# Design review: a minibinder against a Streptomyces cupin

The binder covered a loop-rich surface of a cupin type-2 domain-containing protein from Streptomyces, where loops and a long C-terminal segment bordered a hydrophobic patch on the strands. All structures and outcomes here were computed rather than measured, and real binding may differ.

Target sequence: MSPRTPRHSTALHGNGRGPALHVISASPENVTASPNATMTGLAAPSRGSSELSTWHVDMPAGATGPEHAVSREQVWQLTAGSLEVTCDGRTEKVSAGQTLVLPPDVLRRIHAPERFEAYVVMRADGVASVPGTEGTRVLPWAR

Starting binder, 73 residues: DQHVNMEFYEENFDTPEDFLEFLEERVPASMKKFVKLASKIRKALKEGASEEEIRELLEPIIEYFENYLLGMV

Predicted starting complex, target first:
Amino acid sequence: MSPRTPRHSTALHGNGRGPALHVISASPENVTASPNATMTGLAAPSRGSSELSTWHVDMPAGATGPEHAVSREQVWQLTAGSLEVTCDGRTEKVSAGQTLVLPPDVLRRIHAPERFEAYVVMRADGVASVPGTEGTRVLPWAR
Amino acid sequence: DQHVNMEFYEENFDTPEDFLEFLEERVPASMKKFVKLASKIRKALKEGASEEEIRELLEPIIEYFENYLLGMV
Repeated sequence: MSPRTPRHSTALHGNGRGPALHVISASPENVTASPNATMTGLAAPSRGSSELSTWHVDMPAGATGPEHAVSREQVWQLTAGSLEVTCDGRTEKVSAGQTLVLPPDVLRRIHAPERFEAYVVMRADGVASVPGTEGTRVLPWAR
Repeated sequence: DQHVNMEFYEENFDTPEDFLEFLEERVPASMKKFVKLASKIRKALKEGASEEEIRELLEPIIEYFENYLLGMV
């Protein structure tokens, strides 16, 4: 008799297959440059995270990004300069040291009255949409 | 998943001028390279360029526009 016939409860409770930590360095390979902003991917599922994606944003003075919405909340930590965000008909200035929370599914537009830098955190499965087109767009630096 | 590409132009716009207006509504005039690309197309249209020549000129502005949209930060 084989009472040791495995039950599938051996799925490893509390087990030593806990996630390994990951140290991620900024790399030129993870940079996405656009005419209005440069994004450097940091944490992402393709780079070892499971739930969250993070990236750095650098926007040159005078740049204005496209109006868009994102399917997941984003948290922006400003570290240099300032931005103006337009969302729900309101425009707010956000300066280095401040934190901006952008709700899901609300149109926003980012403008850089001076060059700014920020770090952004979002759930990894967030996607964007652009008025005037159908469908969604991935954020390549975040996946 | 609709990208703005040549097919999108062909399916949704009757004229290159209408397509340029669509792009210009979405890209601020402070984006100088975009303005130069749009001006080149408008000049070619005024000079009577063929449809094939206009399509060749549309490719770089379409590429610019899609790259601009990547900056959805």

The binder's fourth helix and tail made most of the contacts, with its terminal V73 against target M39, V57 and W76. Its N-terminus and second helix met the target loop spanning V130 to R137. Each variant was built on, and compared with, the best design so far, called the working design.

## 1. R26M+M72Y

When R26M+M72Y was applied, predicted binding fell sharply. Binder R26 had hydrogen-bonded to the backbone of target P131, while binder M72 lay against target H68, A128 and R137. The variant could not be placed reliably, leaving the cause open, and the starting design stayed.

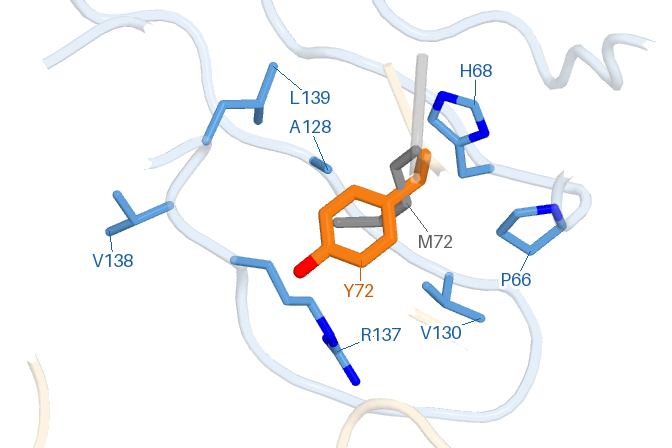
M72Y near target H68, A128 and R137, with the old side chain gray, the new one orange and target residues blue. Only one of the repeated predictions is pictured each time, with dashes for its possible hydrogen bonds; the text goes by what most predictions agree on, which may be fewer bonds.

## 2. N5T+F22W+R26F

What N5T+F22W+R26F did to modelled binding was improve it, and this became the working design. In the second helix, F26 lost arginine's bond to target P131 but kept a backbone bond to R109 and packed against V130, G132 and T133. An aromatic face may suit that loop, though its effect was not isolated. Binder W22 only grazed target G132, and T5 made no lasting contact.

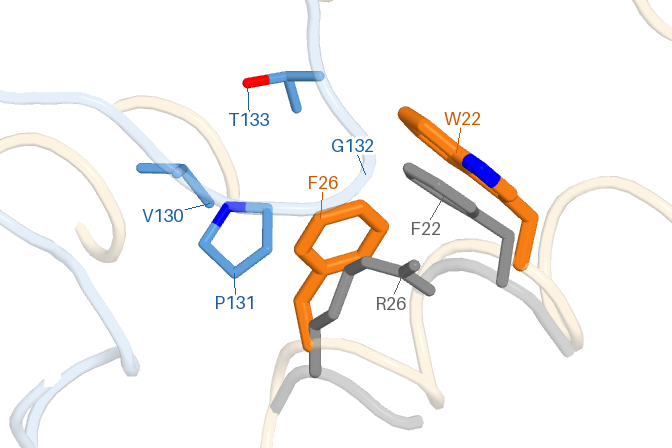
R26F and F22W beside target V130, P131, G132 and T133.

## 3. D1F+F26I+L69Y

Predicted affinity following D1F+F26I+L69Y turned out lower. Binder F1 traded a hydrogen bond to target T136 for packing along that loop, while neighbouring Q2 lost its bonds to target E134 and R137. Binder I26 lacked the ring's packing, and Y69 no longer met target R137. These losses may have outweighed the added nonpolar contact.

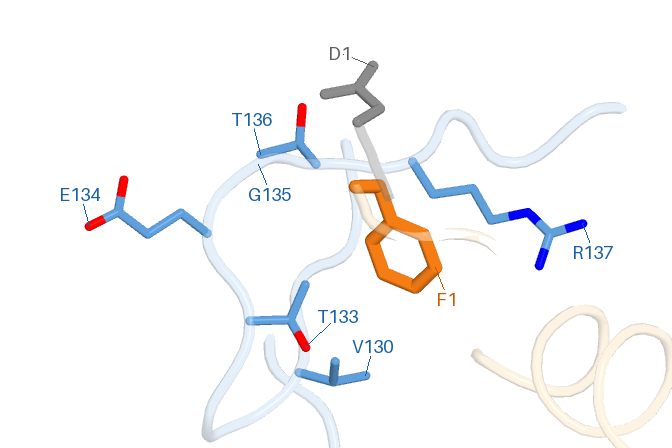
D1F beside target V130, G135, T136 and R137.

## 4. D1E+E66A+L70Q

For D1E+E66A+L70Q, the computed verdict was a severely impaired binder, with no dependable bound arrangement. Alanine removed the fourth helix's salt bridge to target R137, and glutamine put a polar group where leucine had touched target T32, P140 and W141. Either could have mattered, as could lengthening binder D1.

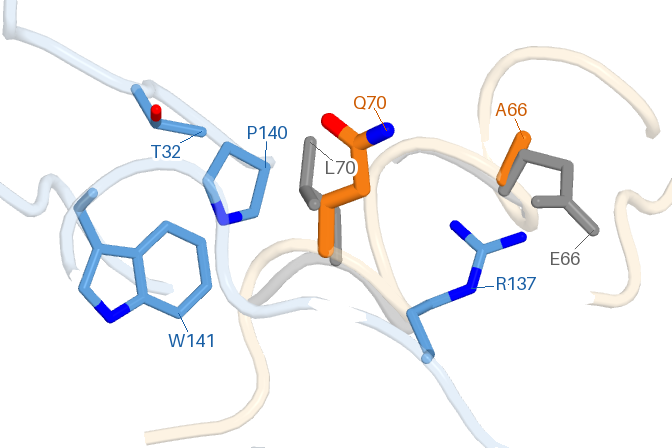
L70Q and E66A with target T32, R137, P140 and W141.

## 5. W22L+L69I+V73Q

After W22L+L69I+V73Q, the binder was expected to bind much more loosely. Binder I69 lost leucine's packing against target P66 and V130, and L22 had no stable partner. Binder Q73 still reached target M39, V57 and W76, but burying an amide among those hydrophobic residues may have been costly.

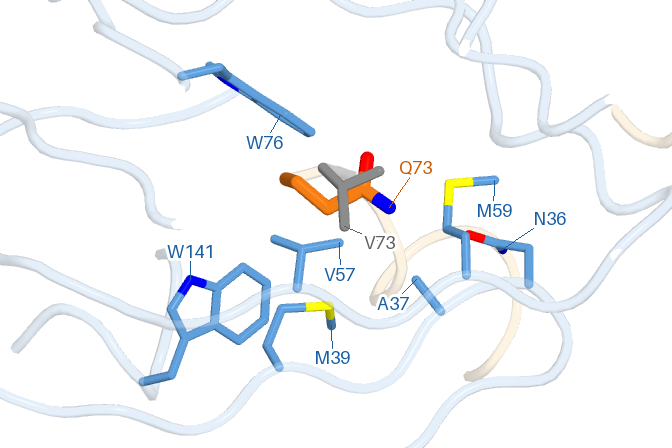
V73Q among target M39, V57 and W76.

## 6. A29S+K46R+F65Y

With A29S+K46R+F65Y applied, predicted binding went up, and all three were carried forward. Binder positions 29 and 46 made no consistent contact before or after, and Y65 merely brushed target P131. Elsewhere, binder F8, W22 and F26 gained packing on target T133, G132 and P131, respectively, although F26 lost other contacts. The benefit may therefore have been indirect.

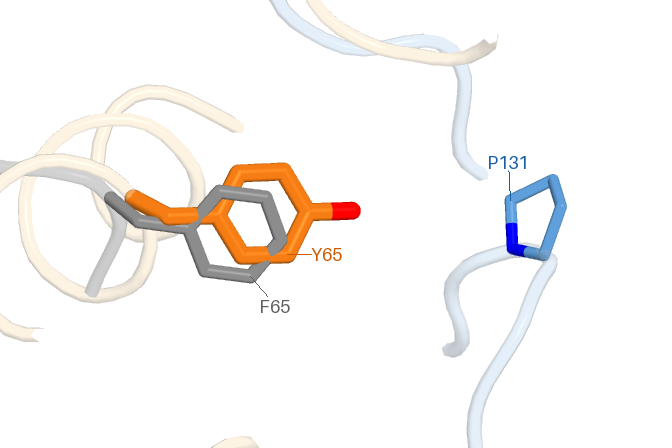
F65Y beside target P131.

## 7. D1M+F26L

What D1M+F26L did to computed binding was reduce it. Binder L26 kept the backbone bond to target R109 but lost the packing on P131 and G132, echoing isoleucine. Binder M1 spread along the target loop, while Q2 lost contacts with target T133 and E134.

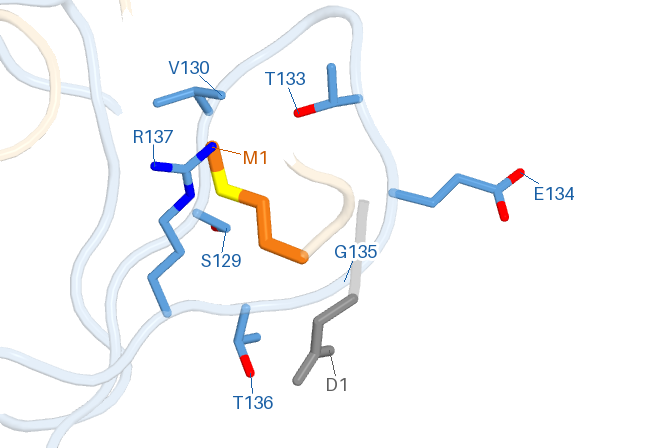
D1M alongside target V130, G135, T136 and R137.

## 8. P28N+M72Q

Modelled affinity following P28N+M72Q was far lower, and no trustworthy complex emerged. Binder P28 had rested on target T64, and M72 on target H68, A128, V130 and R137. Losing proline may have loosened its loop, while glutamine offered roughly methionine's length without its hydrophobicity.

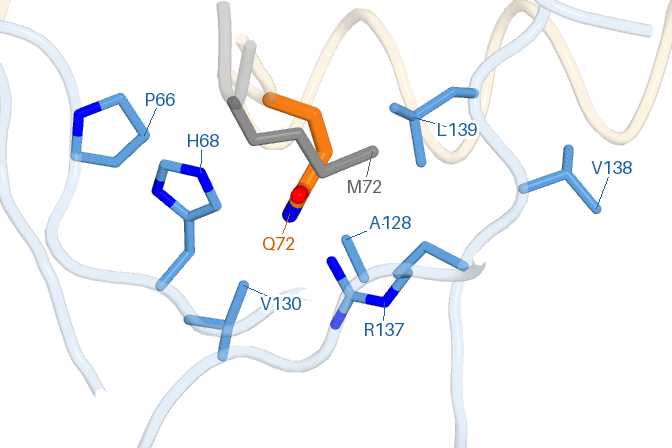
M72Q near target H68, A128, V130 and R137.

## 9. F8N+L69Y

The predicted verdict on F8N+L69Y was a much weaker binder. F8, in the binder's first helix, had covered target T133, and L69 had fitted against target P66 and V130. A lost ring or a crowded leucine site could have been responsible, but the variant's placement was too uncertain to tell.

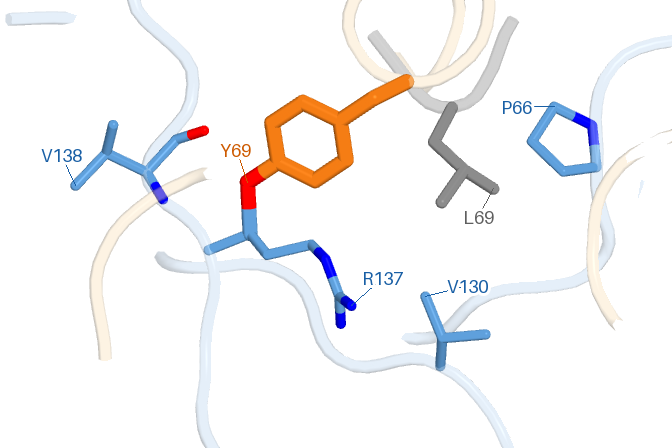
L69Y near target P66, V130 and R137.

## 10. H3F+W22F+Y68F

After H3F+W22F+Y68F, the binder was predicted to hold far less tightly. Without its hydroxyl, binder residue 68 lost hydrogen bonds to the backbone of target T64 and G65, a plausible cause. However, binder F3 also gave up histidine's bond to target R137. Binder F22 retained the packing on target G132.

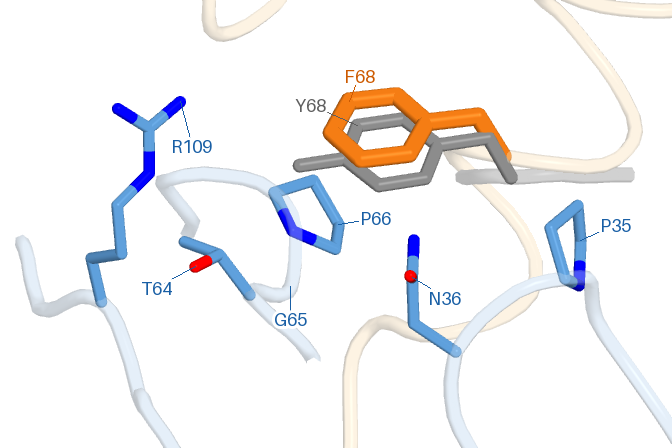
Y68F beside target N36, T64, G65 and P66.

## 11. Y65F+L69V

When Y65F+L69V was applied, computed binding dropped steeply and the model found no convincing placement. Binder Y65 had only skimmed target P131, and earlier working designs had carried phenylalanine there. Shortening binder L69, which had reached target P66 and V130, seemed the likelier cause, though unproven.

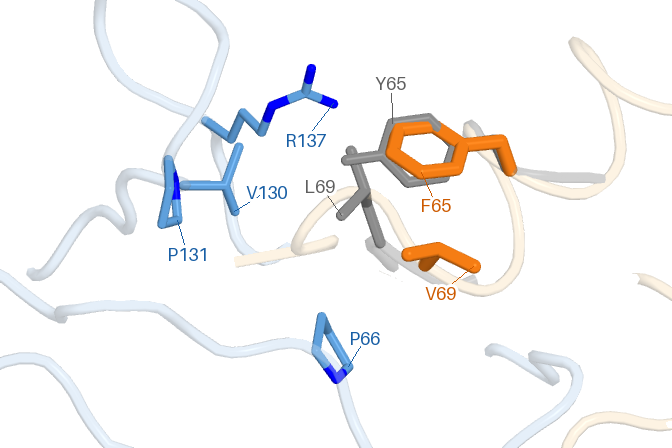
L69V and Y65F, laid onto the earlier design's pose, near target P66, V130 and P131.

## 12. M31D+K33E

What M31D+K33E did to predicted binding was strengthen it, so both entered the working design. Binder D31, in a loop, lost methionine's contact with target P35, and position 33, in the third helix, had no regular contact either way. The binder became more negatively charged, but the contacts did not explain the gain.

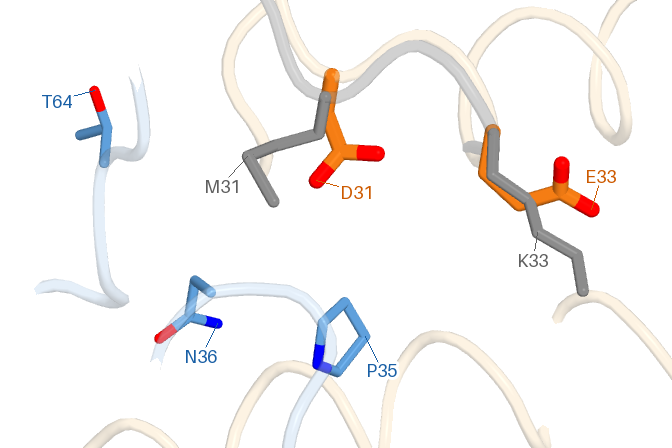
M31D and K33E with target P35, N36 and T64.

## 13. F8E+E66D+M72F

Computed affinity following F8E+E66D+M72F turned out much lower. Binder E8 lost the packing on target T133, and D66 lost the salt bridge to target R137, suggesting that aspartate was too short. Binder F72 added contacts with target V138, L139 and W141 without rescuing the combination.

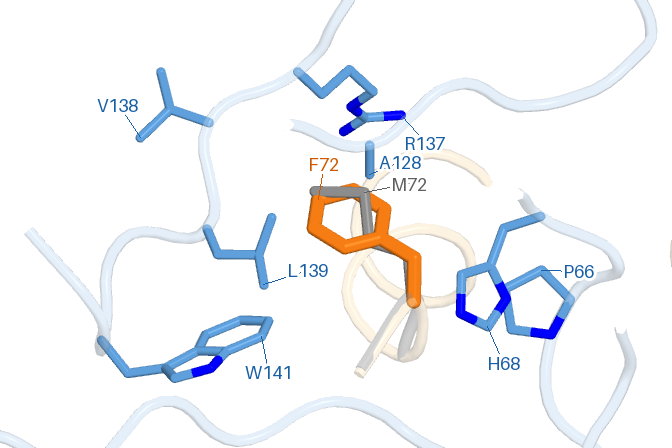
M72F among target H68, R137, V138, L139 and W141.

## 14. H3A+L69V+V73N

For H3A+L69V+V73N, the modelled verdict was a greatly impaired binder. Binder A3 lost histidine's hydrogen bond to target R137, and V69 scarcely reached target P66 and V130. Binder N73 stayed on the hydrophobic patch, where its amide, like glutamine's, was probably a poor match.

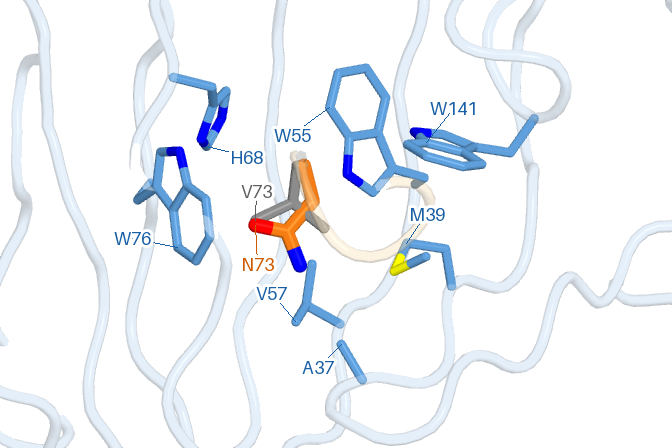
V73N among target M39, W55, V57 and W76.

## 15. Q2T+H3R+M72Y

After Q2T+H3R+M72Y, much looser binding was predicted, with no reliable bound structure. Binder Q2 and H3 had hydrogen-bonded to target E134 and R137. The new arginine may have repelled target R137, and tyrosine may again have fitted methionine's site badly.

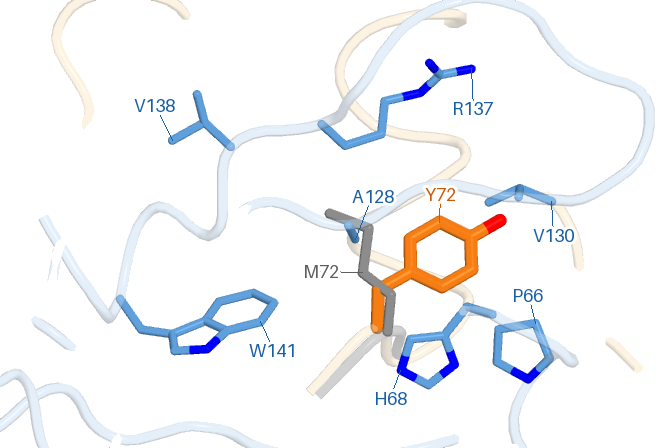
M72Y beside target H68, A128, R137 and W141.

## 16. H3F+F26R

With H3F+F26R applied, modelled binding went down. Restoring arginine at binder position 26 removed the packing on target P131 and G132. Binder F3 packed more widely than histidine but could not form its hydrogen bond to target R137, and D1 let go of target T136.

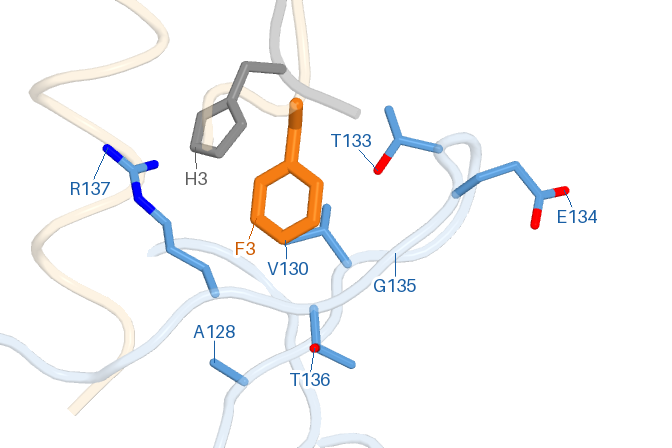
H3F near target V130, T133, T136 and R137.

## 17. D1Y+V4Y+M72L

What D1Y+V4Y+M72L did to predicted binding was cut it sharply. Binder Y4 gained hydrogen bonds to target G132 and T133, but Y1 and Q2 lost those to target T136 and E134, suggesting that the rings displaced the N-terminus. Binder L72 left target A128 and picked up P66 and L139.

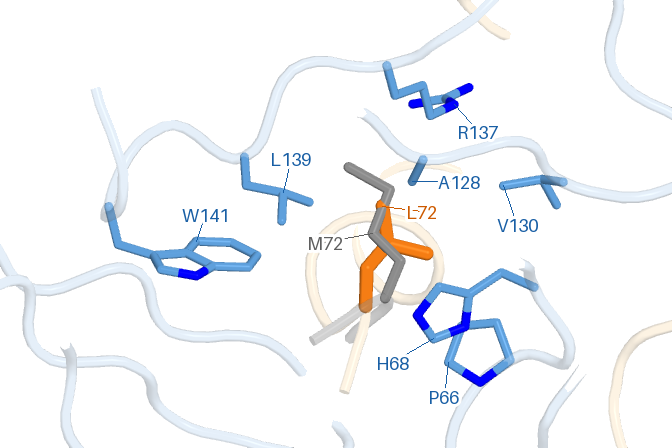
M72L among target P66, H68, A128 and L139.

## 18. N67S+V73T

Predicted affinity following N67S+V73T was essentially unchanged, and the pair was not retained. Binder S67 packed on target P35, which asparagine had only grazed. Binder T73, shaped like valine, preserved the hydrophobic contacts and hydrogen-bonded to target W55, perhaps offsetting the cost of burying its hydroxyl.

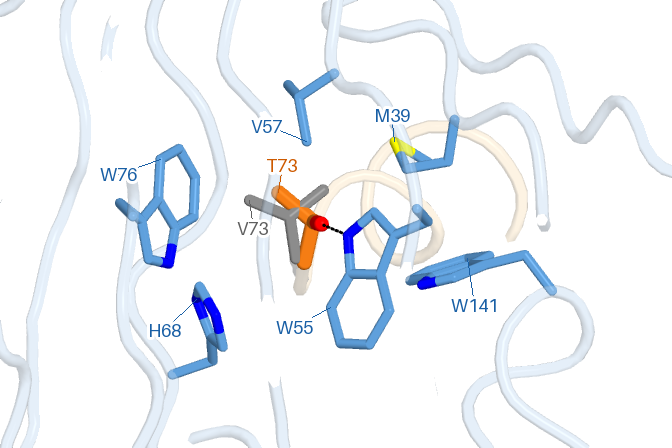
V73T among target M39, W55, V57 and W76.

## 19. D1T+L69A

The computed verdict on D1T+L69A was a far weaker binder. Binder T1 formed hydrogen bonds with target G135, T136 and R137, yet A69 lost the packing against target P66 and V130. As with valine, the shorter side chain probably left that site underfilled.

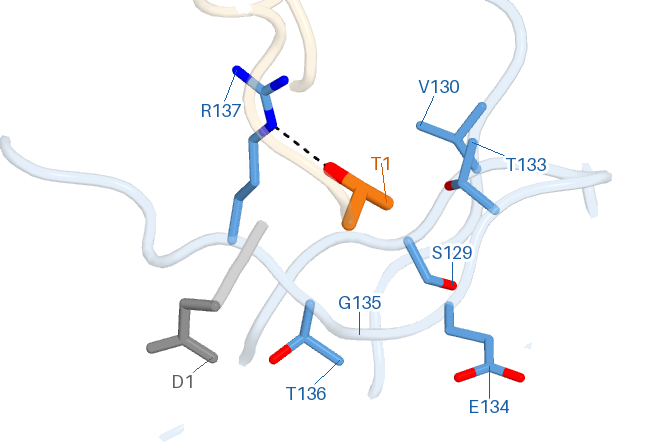
D1T near target G135, T136 and R137, with the old binder laid onto the new pose.

## The final design and what the target favored

The best design was variant 12, combining N5T+F22W+R26F, A29S+K46R+F65Y and M31D+K33E. It was predicted to bind far better than the start, with a confidently modelled interface.

Final sequence: DQHVTMEFYEENFDTPEDFLEWLEEFVPSSDKEFVKLASKIRKALREGASEEEIRELLEPIIEYYENYLLGMV

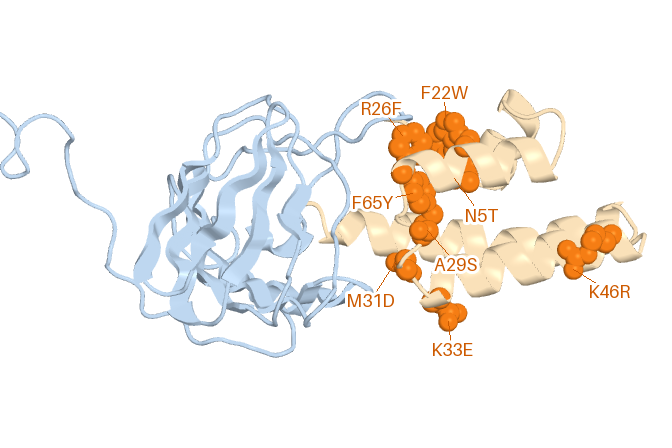
The final complex, with the target pale blue, the binder pale orange and side chains that differ from the start as orange spheres.

Substitutions always came in groups, so preferences at single positions remained inferences. In the binder's fourth helix and tail, the predictions favored glutamate at 66 to reach target R137, tyrosine at 68 to bond with the backbone of target T64 and G65, and leucine at 69 against target P66 and V130. They also favored leucine at 70 on target T32, flexible methionine at 72 beside target H68 and A128, and a small branched residue at 73, valine or threonine, on the hydrophobic patch.

Along the target's V130 to R137 loop, they favored aromatic residues at binder positions 8, 22 and 26, together with the hydrogen bonds of binder D1, Q2 and H3. They disfavored bulky nonpolar groups at the N-terminus, amides at 73, and every replacement tried at 69 and 72. Extra contacts often accompanied weaker predicted binding when these established ones were lost.